# Designing a minibinder against Pedobacter RelE

The target was the addiction module toxin RelE from an unclassified Pedobacter.

Target sequence: MFVLKPTNQFNKDVRLMKKHSTKNADFIKDFLFKLEIDGAVGIEKKYRPHKLIGNYNNNWEAHIKPDLLIIWFEVTEEREKILLRVGTHSDLF

Starting binder: EEEELDEDEEYPREPRESIRAVQQDPAMQELNAGFQRALAGASTRSERRSVLRYYAEEQADLMEEIRRARQ

Backbone model:
């Protein structure tokens, strides 16, 4: 199992999502359980997980829903995932 | 339990293009270069873990700064 470590900005992203969409906040919560269980390569392909190109910090991105994105950094050696950002496209860009 | 019905549904291209634009931002490139130098200089697991966590915080903050600057 992996330990999830949110960044300060990730916590802010979640708080915003709880205010805007409790349904999306629930989807995020459910997806985080999956992140605790599986490494990035074990995540089901319907979430379209992929490593970000040109990135030396091992960042991963997945779609919890088509317009609900989560970005994390995988520290496989320590079995940790650092949660960077979560939100809709509008929230993140 | 319902599976996605459209197997050929395109992943929205805007997130991919937006992510690429963030990665190409000069500030992000400088941060990533600094990260690689710090990681190369880390000689213990504890130092490596500290570098990784520090840069994760900095990267997340910088993404938000870039977003705000583009609005």
């Amino acid at each position: 199992m992996f330990v999830l470590k949110p960044t300060n900005q990730f916590n802010k992203d979640v708080r915003l999502m709880k205010k805007h969409s409790t349904k999306n906040a629930d989807f995020i919560k459910d997806f985080l359980f999956k992140l605790e269980i599986d490494g990035a390569v074990g995540i089901e392909k319907k979430y379209r997980p992929h490593k970000l190109i040109g990135n030396y910090n091992n960042n991963w991105e997945a779609h919890i829903k088509p317009d609900l994105l989560i970005i994390w950094f995988e520290v496989t050696e320590e079995r940790e995932k650092i949660l960077l950002r979560v939100g809709t496209h509008s929230d993140l860009f | 339990e319902e599976e996605e019905l459209d197997e050929d549904e395109e992943y929205p291209r805007e997130p991919r293009e937006s992510i690429r634009a963030v990665q190409q931002d000069p500030a992000m490139q400088e941060l990533n270069a600094g990260f690689q130098r710090a990681l190369a200089g880390a000689s213990t697991r504890s130092e490596r873990r500290s570098v990784l966590r520090y840069y994760a915080e900095e990267q997340a903050d910088l993404m938000e700064e870039i977003r705000r600057a583009r609005q």

All structures here were computed, and every statement about binding came from a prediction of the interface rather than a measurement.

1. The first design put valine in place of Glu14, in the binder's first helix. My read of the prediction was no real difference from the starting binder, which remained the reference. Glutamate had only grazed the target's His89, whereas valine packed against it and Leu69. However, the binder's Pro15 and Ser18 lost packing, which may have cancelled the gain.

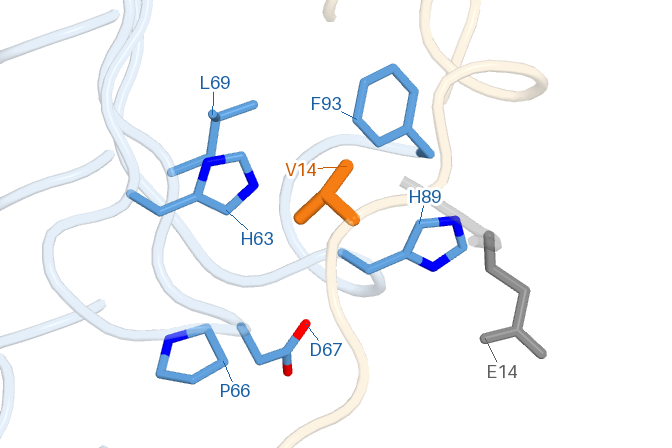
Valine in place of Glu14 near the target's Leu69 and His89, with the old side chain gray, the new one orange and target residues blue. In every panel, a dashed line is a polar contact in that particular model; the text goes by what most predictions agree on, which may be fewer bonds.

2. With histidine in place of Leu52, in the third helix, predicted binding held steady, and the reference stayed. Histidine kept leucine's packing on the target's Phe73 and Val75 and added hydrogen bonds to the backbone and side chain of Thr76. With contacts lost at the binder's Tyr11 and Ser18, these bonds brought no net benefit.

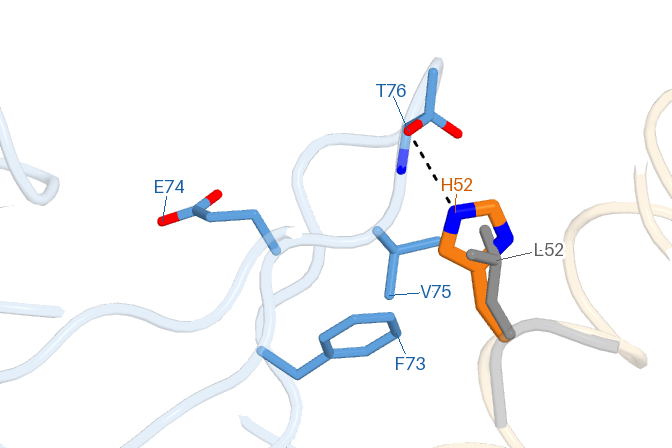
Histidine in place of Leu52, by the target's Phe73, Val75 and Thr76.

3. By the model's reckoning, glutamate in place of Arg53, in the third helix, bound as well as the reference, and it was not kept. Arginine had paired with the target's Glu80 while lying near the like-charged Lys5. Glutamate reversed this arrangement and still packed on Ile82. Between opposite charges, either choice apparently bought one attraction and one repulsion.

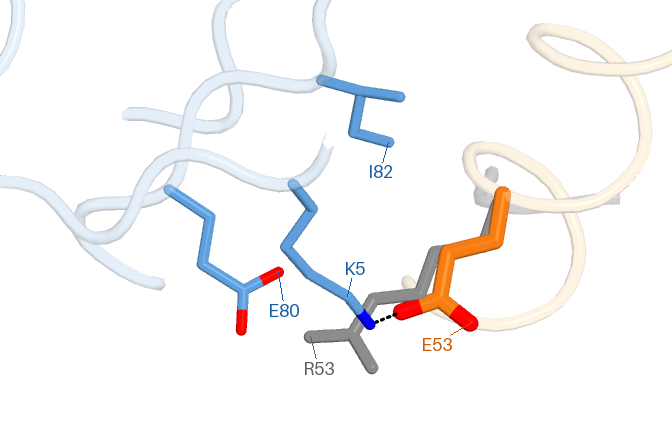
Glutamate in place of Arg53, with the target's Lys5, Glu80 and Ile82.

4. Serine in place of Pro15, together with glutamine in place of Leu52, probably gained affinity in the prediction, and this design became the reference. Proline had packed on the target's His63, Leu69 and His89. Serine kept only His89, but hydrogen bonded to it through both backbone and side chain. Glutamine preserved the packing on the target's Phe73 and Val75 and bonded to Thr76. Neither change could be credited alone.

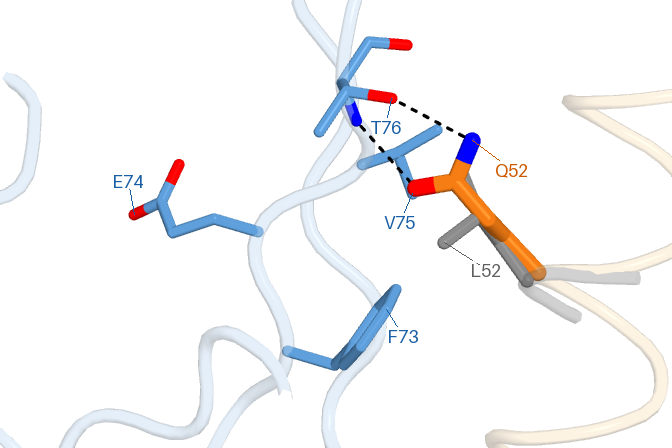
Glutamine in place of Leu52, by the target's Phe73, Val75 and Thr76.

5. When arginine was introduced in place of Glu10, in the binder's opening loop, predicted binding stayed level, so the change was dropped. A hydrogen bond to the target's His63 gave way to packing against its like-charged Arg48. Such tolerance suggested that this loop position contributed little.

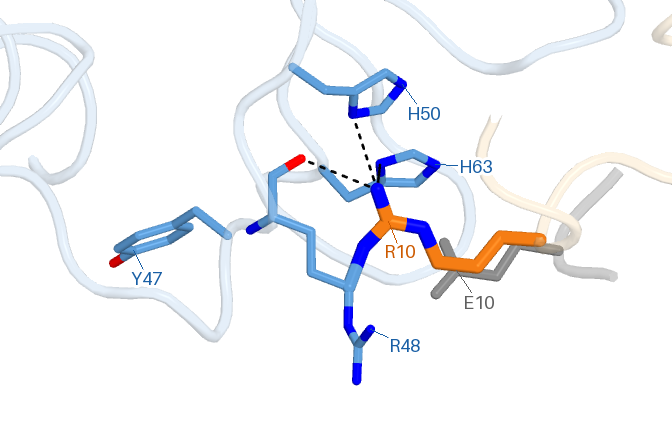
Arginine in place of Glu10, near the target's Arg48 and His63.

6. Alanine in place of Ser15, with tyrosine in place of Gln52, was modelled to bind as well as the reference, which stayed. Alanine lacked serine's hydroxyl but retained the backbone bond to the target's His89. Tyrosine gave up packing on the target's Phe73, kept Val75, and hydrogen bonded to Asn58 and Thr76. Another large polar side chain thus seemed acceptable at position 52.

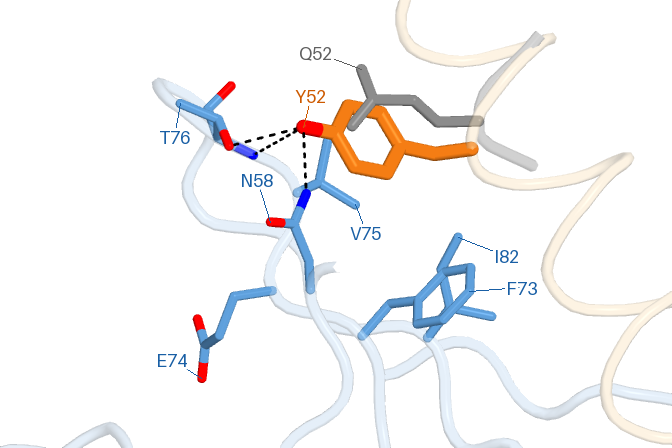
Tyrosine in place of Gln52, among the target's Asn58, Phe73, Val75 and Thr76.

7. For serine in place of Gln52, the prediction read as a loss in affinity, and glutamine was retained. Serine still touched the target's Phe73 and Val75 but made no bonds to Thr76, and the binder's Tyr55 lost its packing too. Since leucine, histidine, glutamine and tyrosine had all been accommodated, serine was probably too short for the site.

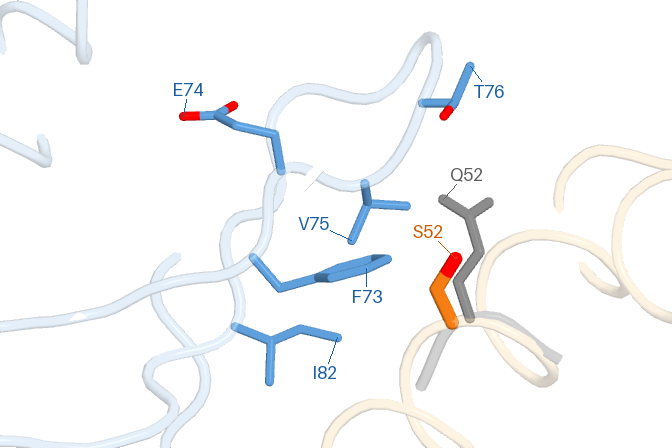
Serine in place of Gln52, by the target's Phe73, Val75 and Thr76.

8. Introducing isoleucine in place of Phe35, in the second helix, loosened predicted binding and left the reference unchanged. Isoleucine actually packed on the target's Phe73, which phenylalanine had only brushed. Yet the binder's Tyr55 lost its packing on the target's Asn57 and Phe73, so the original ring may have helped position that neighbor.

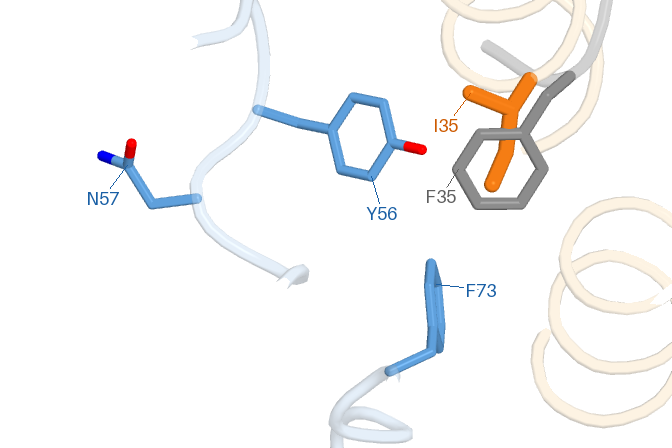
Isoleucine in place of Phe35, near the target's Tyr56, Asn57 and Phe73.

9. The model rated glutamate in place of Tyr11, in the opening loop, level with the reference, and it was not adopted. Tyrosine had hydrogen bonded to the target's Glu61 and His63 and packed on His63 and His89. Glutamate lost all this and sat near the like-charged Glu61. The contacts did not explain why this cost so little.

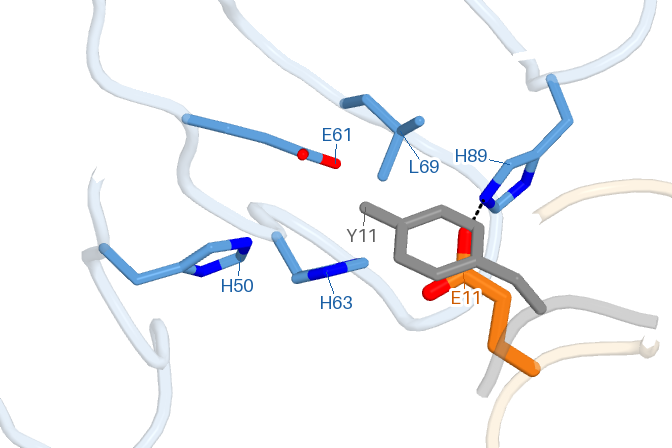
Glutamate in place of Tyr11, near the target's Glu61, His63 and His89.

10. Lysine in place of Glu57 and tryptophan in place of Arg67, both in the third helix, caused a large predicted loss in affinity and were discarded. Glutamate had packed on the target's Thr7 and bonded to the Asn8 backbone. Arginine had bonded to the backbone of the target's Asp91 and lain against Leu92 and Phe93. The variant could not be placed reliably on the target, so the charge reversal, the bulky ring or both could have been responsible.

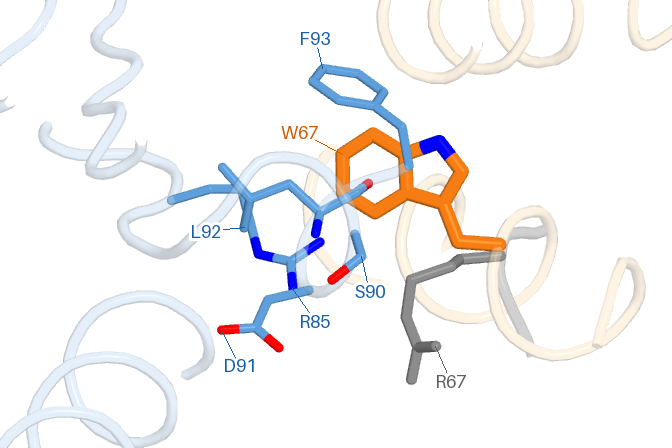
Tryptophan in place of Arg67, with the target's Arg85, Asp91, Leu92 and Phe93.

11. With asparagine in place of Arg45 and threonine in place of Ala56, both in the third helix, computed binding was looser, and neither was kept. Arginine's salt bridge to the target's Glu78 and its bond to the Glu77 backbone disappeared, as did the bridge from the binder's Arg48 to Glu77. Threonine added the target's Leu84 to alanine's contacts with Phe73 and Ile82. Lost charge pairing was a plausible cause, although crowding by threonine could not be excluded.

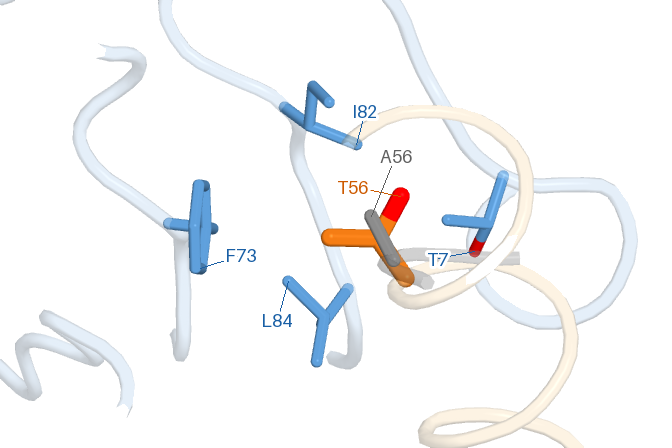
Threonine in place of Ala56, among the target's Phe73, Ile82 and Leu84.

12. By the model's reckoning, tyrosine in place of Asn32, in the second helix, with glycine in place of Met63, in the third, made a weaker binder, so the reference stood. Tyrosine packed on the target's Tyr56 and bonded to its backbone, where asparagine had made little contact. Glycine lost methionine's packing on the target's Arg85, and the binder's Glu57, Ala60 and Glu64 also lost contacts. Glycine tends to destabilize helices, making it the likelier culprit, though it was not tested alone.

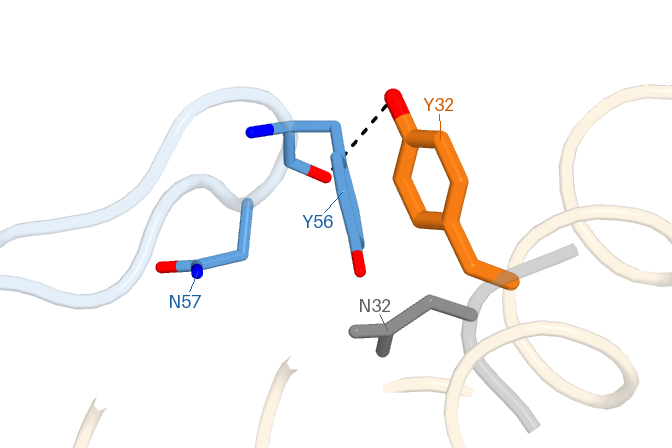
Tyrosine in place of Asn32, by the target's Tyr56 and Asn57.

13. Threonine in place of Tyr55 and methionine in place of Arg67, both in the third helix, made no real predicted difference and were not carried forward. Threonine gave up tyrosine's hold on the target's Asn57 and most of that on Phe73. Methionine kept the packing on the target's Leu92 and Phe93, losing the Asp91 bond but also the like-charge approach to Arg85. New contacts from the binder's Asn32, Phe35 and Gln59 may have compensated.

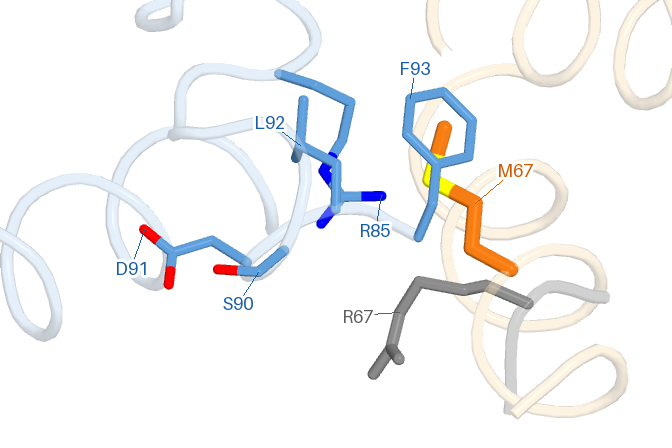
Methionine in place of Arg67, with the target's Arg85, Asp91, Leu92 and Phe93.

14. Introducing alanine in place of Ser18 and arginine in place of Ile19, in the first helix, tightened predicted binding and gave a new reference. Both positions still packed on the target's Phe93, and arginine added a salt bridge to Glu61. Its long hydrocarbon stem and charged tip suited a ring lying near an acid. Alanine favors helices and may also have helped; the effects were not separated.

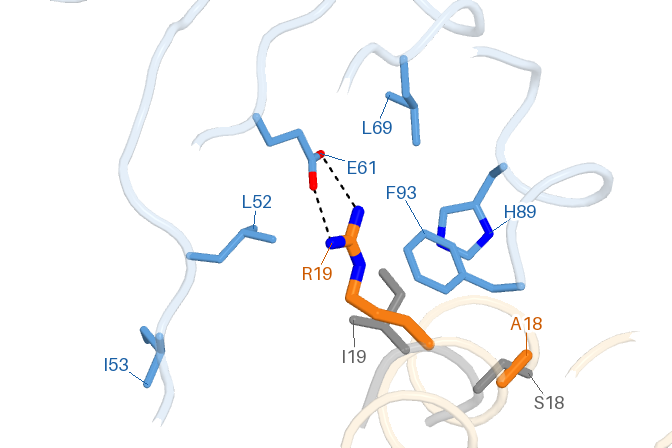
Arginine in place of Ile19 and alanine in place of Ser18, near the target's Glu61 and Phe93.

15. Threonine in place of Glu57 was computed to bind as well as the reference, which stayed. It scarcely reached the target's Thr7 and lost the bond to the Asn8 backbone, so glutamate's contacts appeared dispensable. Their loss alone was therefore unlikely to explain design 10.

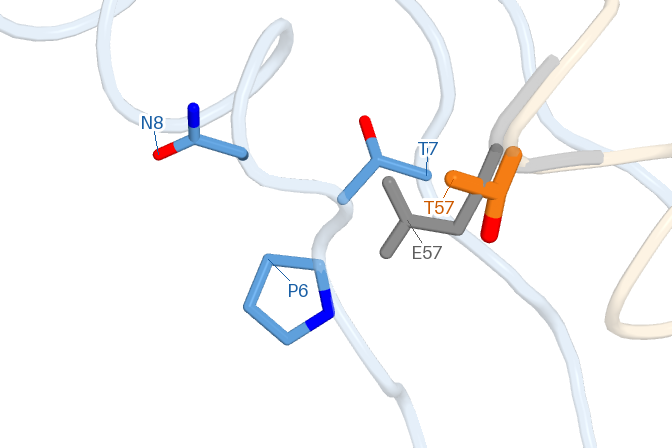
Threonine in place of Glu57, by the target's Thr7 and Asn8.

16. My read of the prediction for histidine in place of Asn32 was a gain in affinity, and it became the reference. Asparagine had merely skimmed the target's Tyr56. Histidine packed on the target's Asn55 and hydrogen bonded to its backbone and side chain. This change stood alone, so the gain was its own, probably because the polar ring engaged a little-used loop.

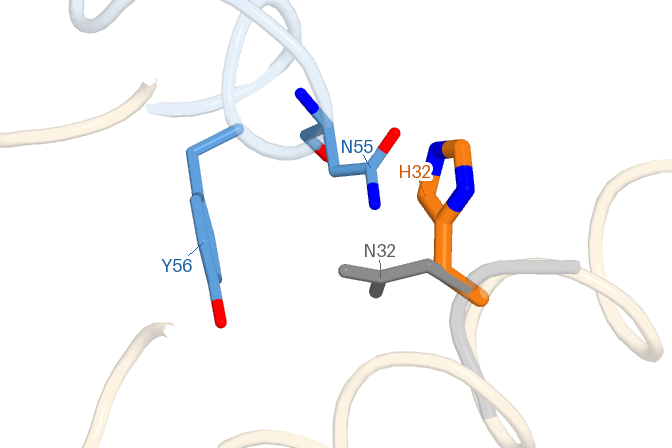
Histidine in place of Asn32, by the target's Asn55 and Tyr56.

17. With asparagine in place of Glu64, in the third helix, predicted binding was steady, and the reference remained. Packing on the target's Gln9 survived, but the salt bridge to Arg85 did not. That bridge was either worth little or offset by new packing from the binder's Glu7 and Arg67.

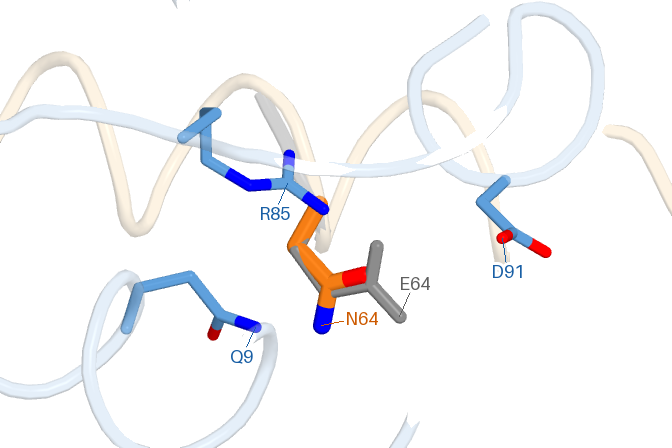
Asparagine in place of Glu64, with the target's Gln9 and Arg85.

18. The model judged isoleucine in place of Arg19, with glutamate in place of Ala56, a far weaker binder, and both were dropped. No dependable binding geometry emerged. Isoleucine could not form arginine's bridge to the target's Glu61, but earlier references had carried it without such a collapse. Suspicion therefore fell mainly on glutamate, which would put a charge where alanine had nestled against the target's hydrophobic Phe73 and Ile82.

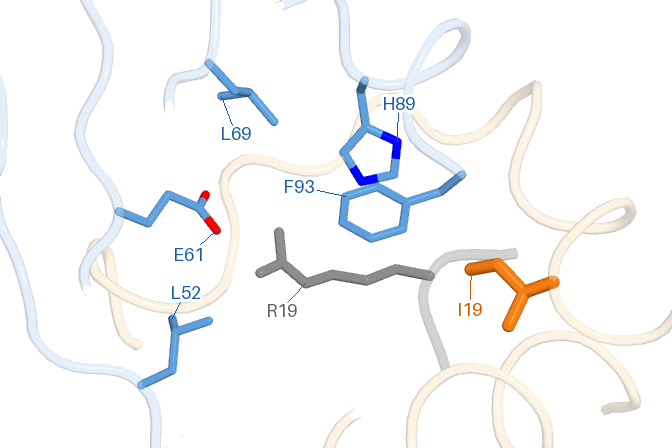
Isoleucine in place of Arg19, near the target's Glu61 and Phe93.

The best design overall was design 16, carrying Ser15, Ala18, Arg19, His32 and Gln52. It had a confidently modelled interface and was predicted to bind far better than the starting binder.

Final binder: EEEELDEDEEYPRESREARRAVQQDPAMQELHAGFQRALAGASTRSERRSVQRYYAEEQADLMEEIRRARQ

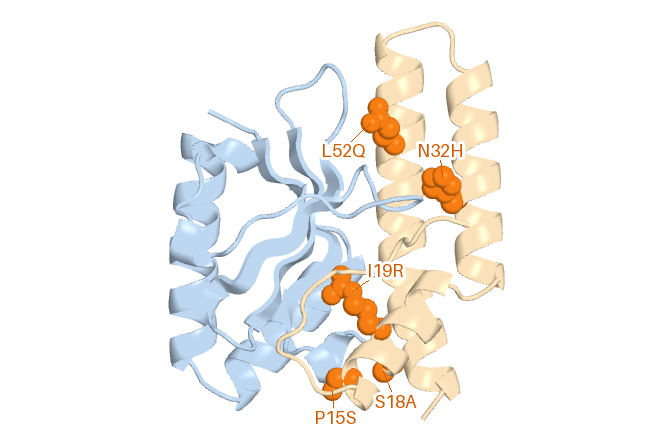
The final complex, with the target pale blue, the binder pale orange and side chains that differ from the start as orange spheres.

For this target, the predictions favored hydrophobic packing with well-placed polar groups at its edges. The binder's third helix carried much of the interface. It did best with a long polar side chain at 52, lying over the target's Phe73 and Val75 and reaching Thr76, and with small alanine at 56. Binder arginines at 45, 48 and 49 met the target's Glu77 and Glu78, while binder positions 18, 19, 22, 63 and 67 surrounded its Phe93. The favored designs had arginine at 19, pairing with the target's Glu61, histidine at 32, bonding to its Asn55, and phenylalanine at 35. Binder positions 10, 11, 14, 53, 57 and 64 each tolerated a substitution.

The predictions argued directly against serine at 52 and isoleucine at 35. With less certainty, because the changes came in pairs, they also disfavored a larger or charged residue at 56, loss of Arg45, glycine at 63, and lysine at 57 combined with tryptophan at 67.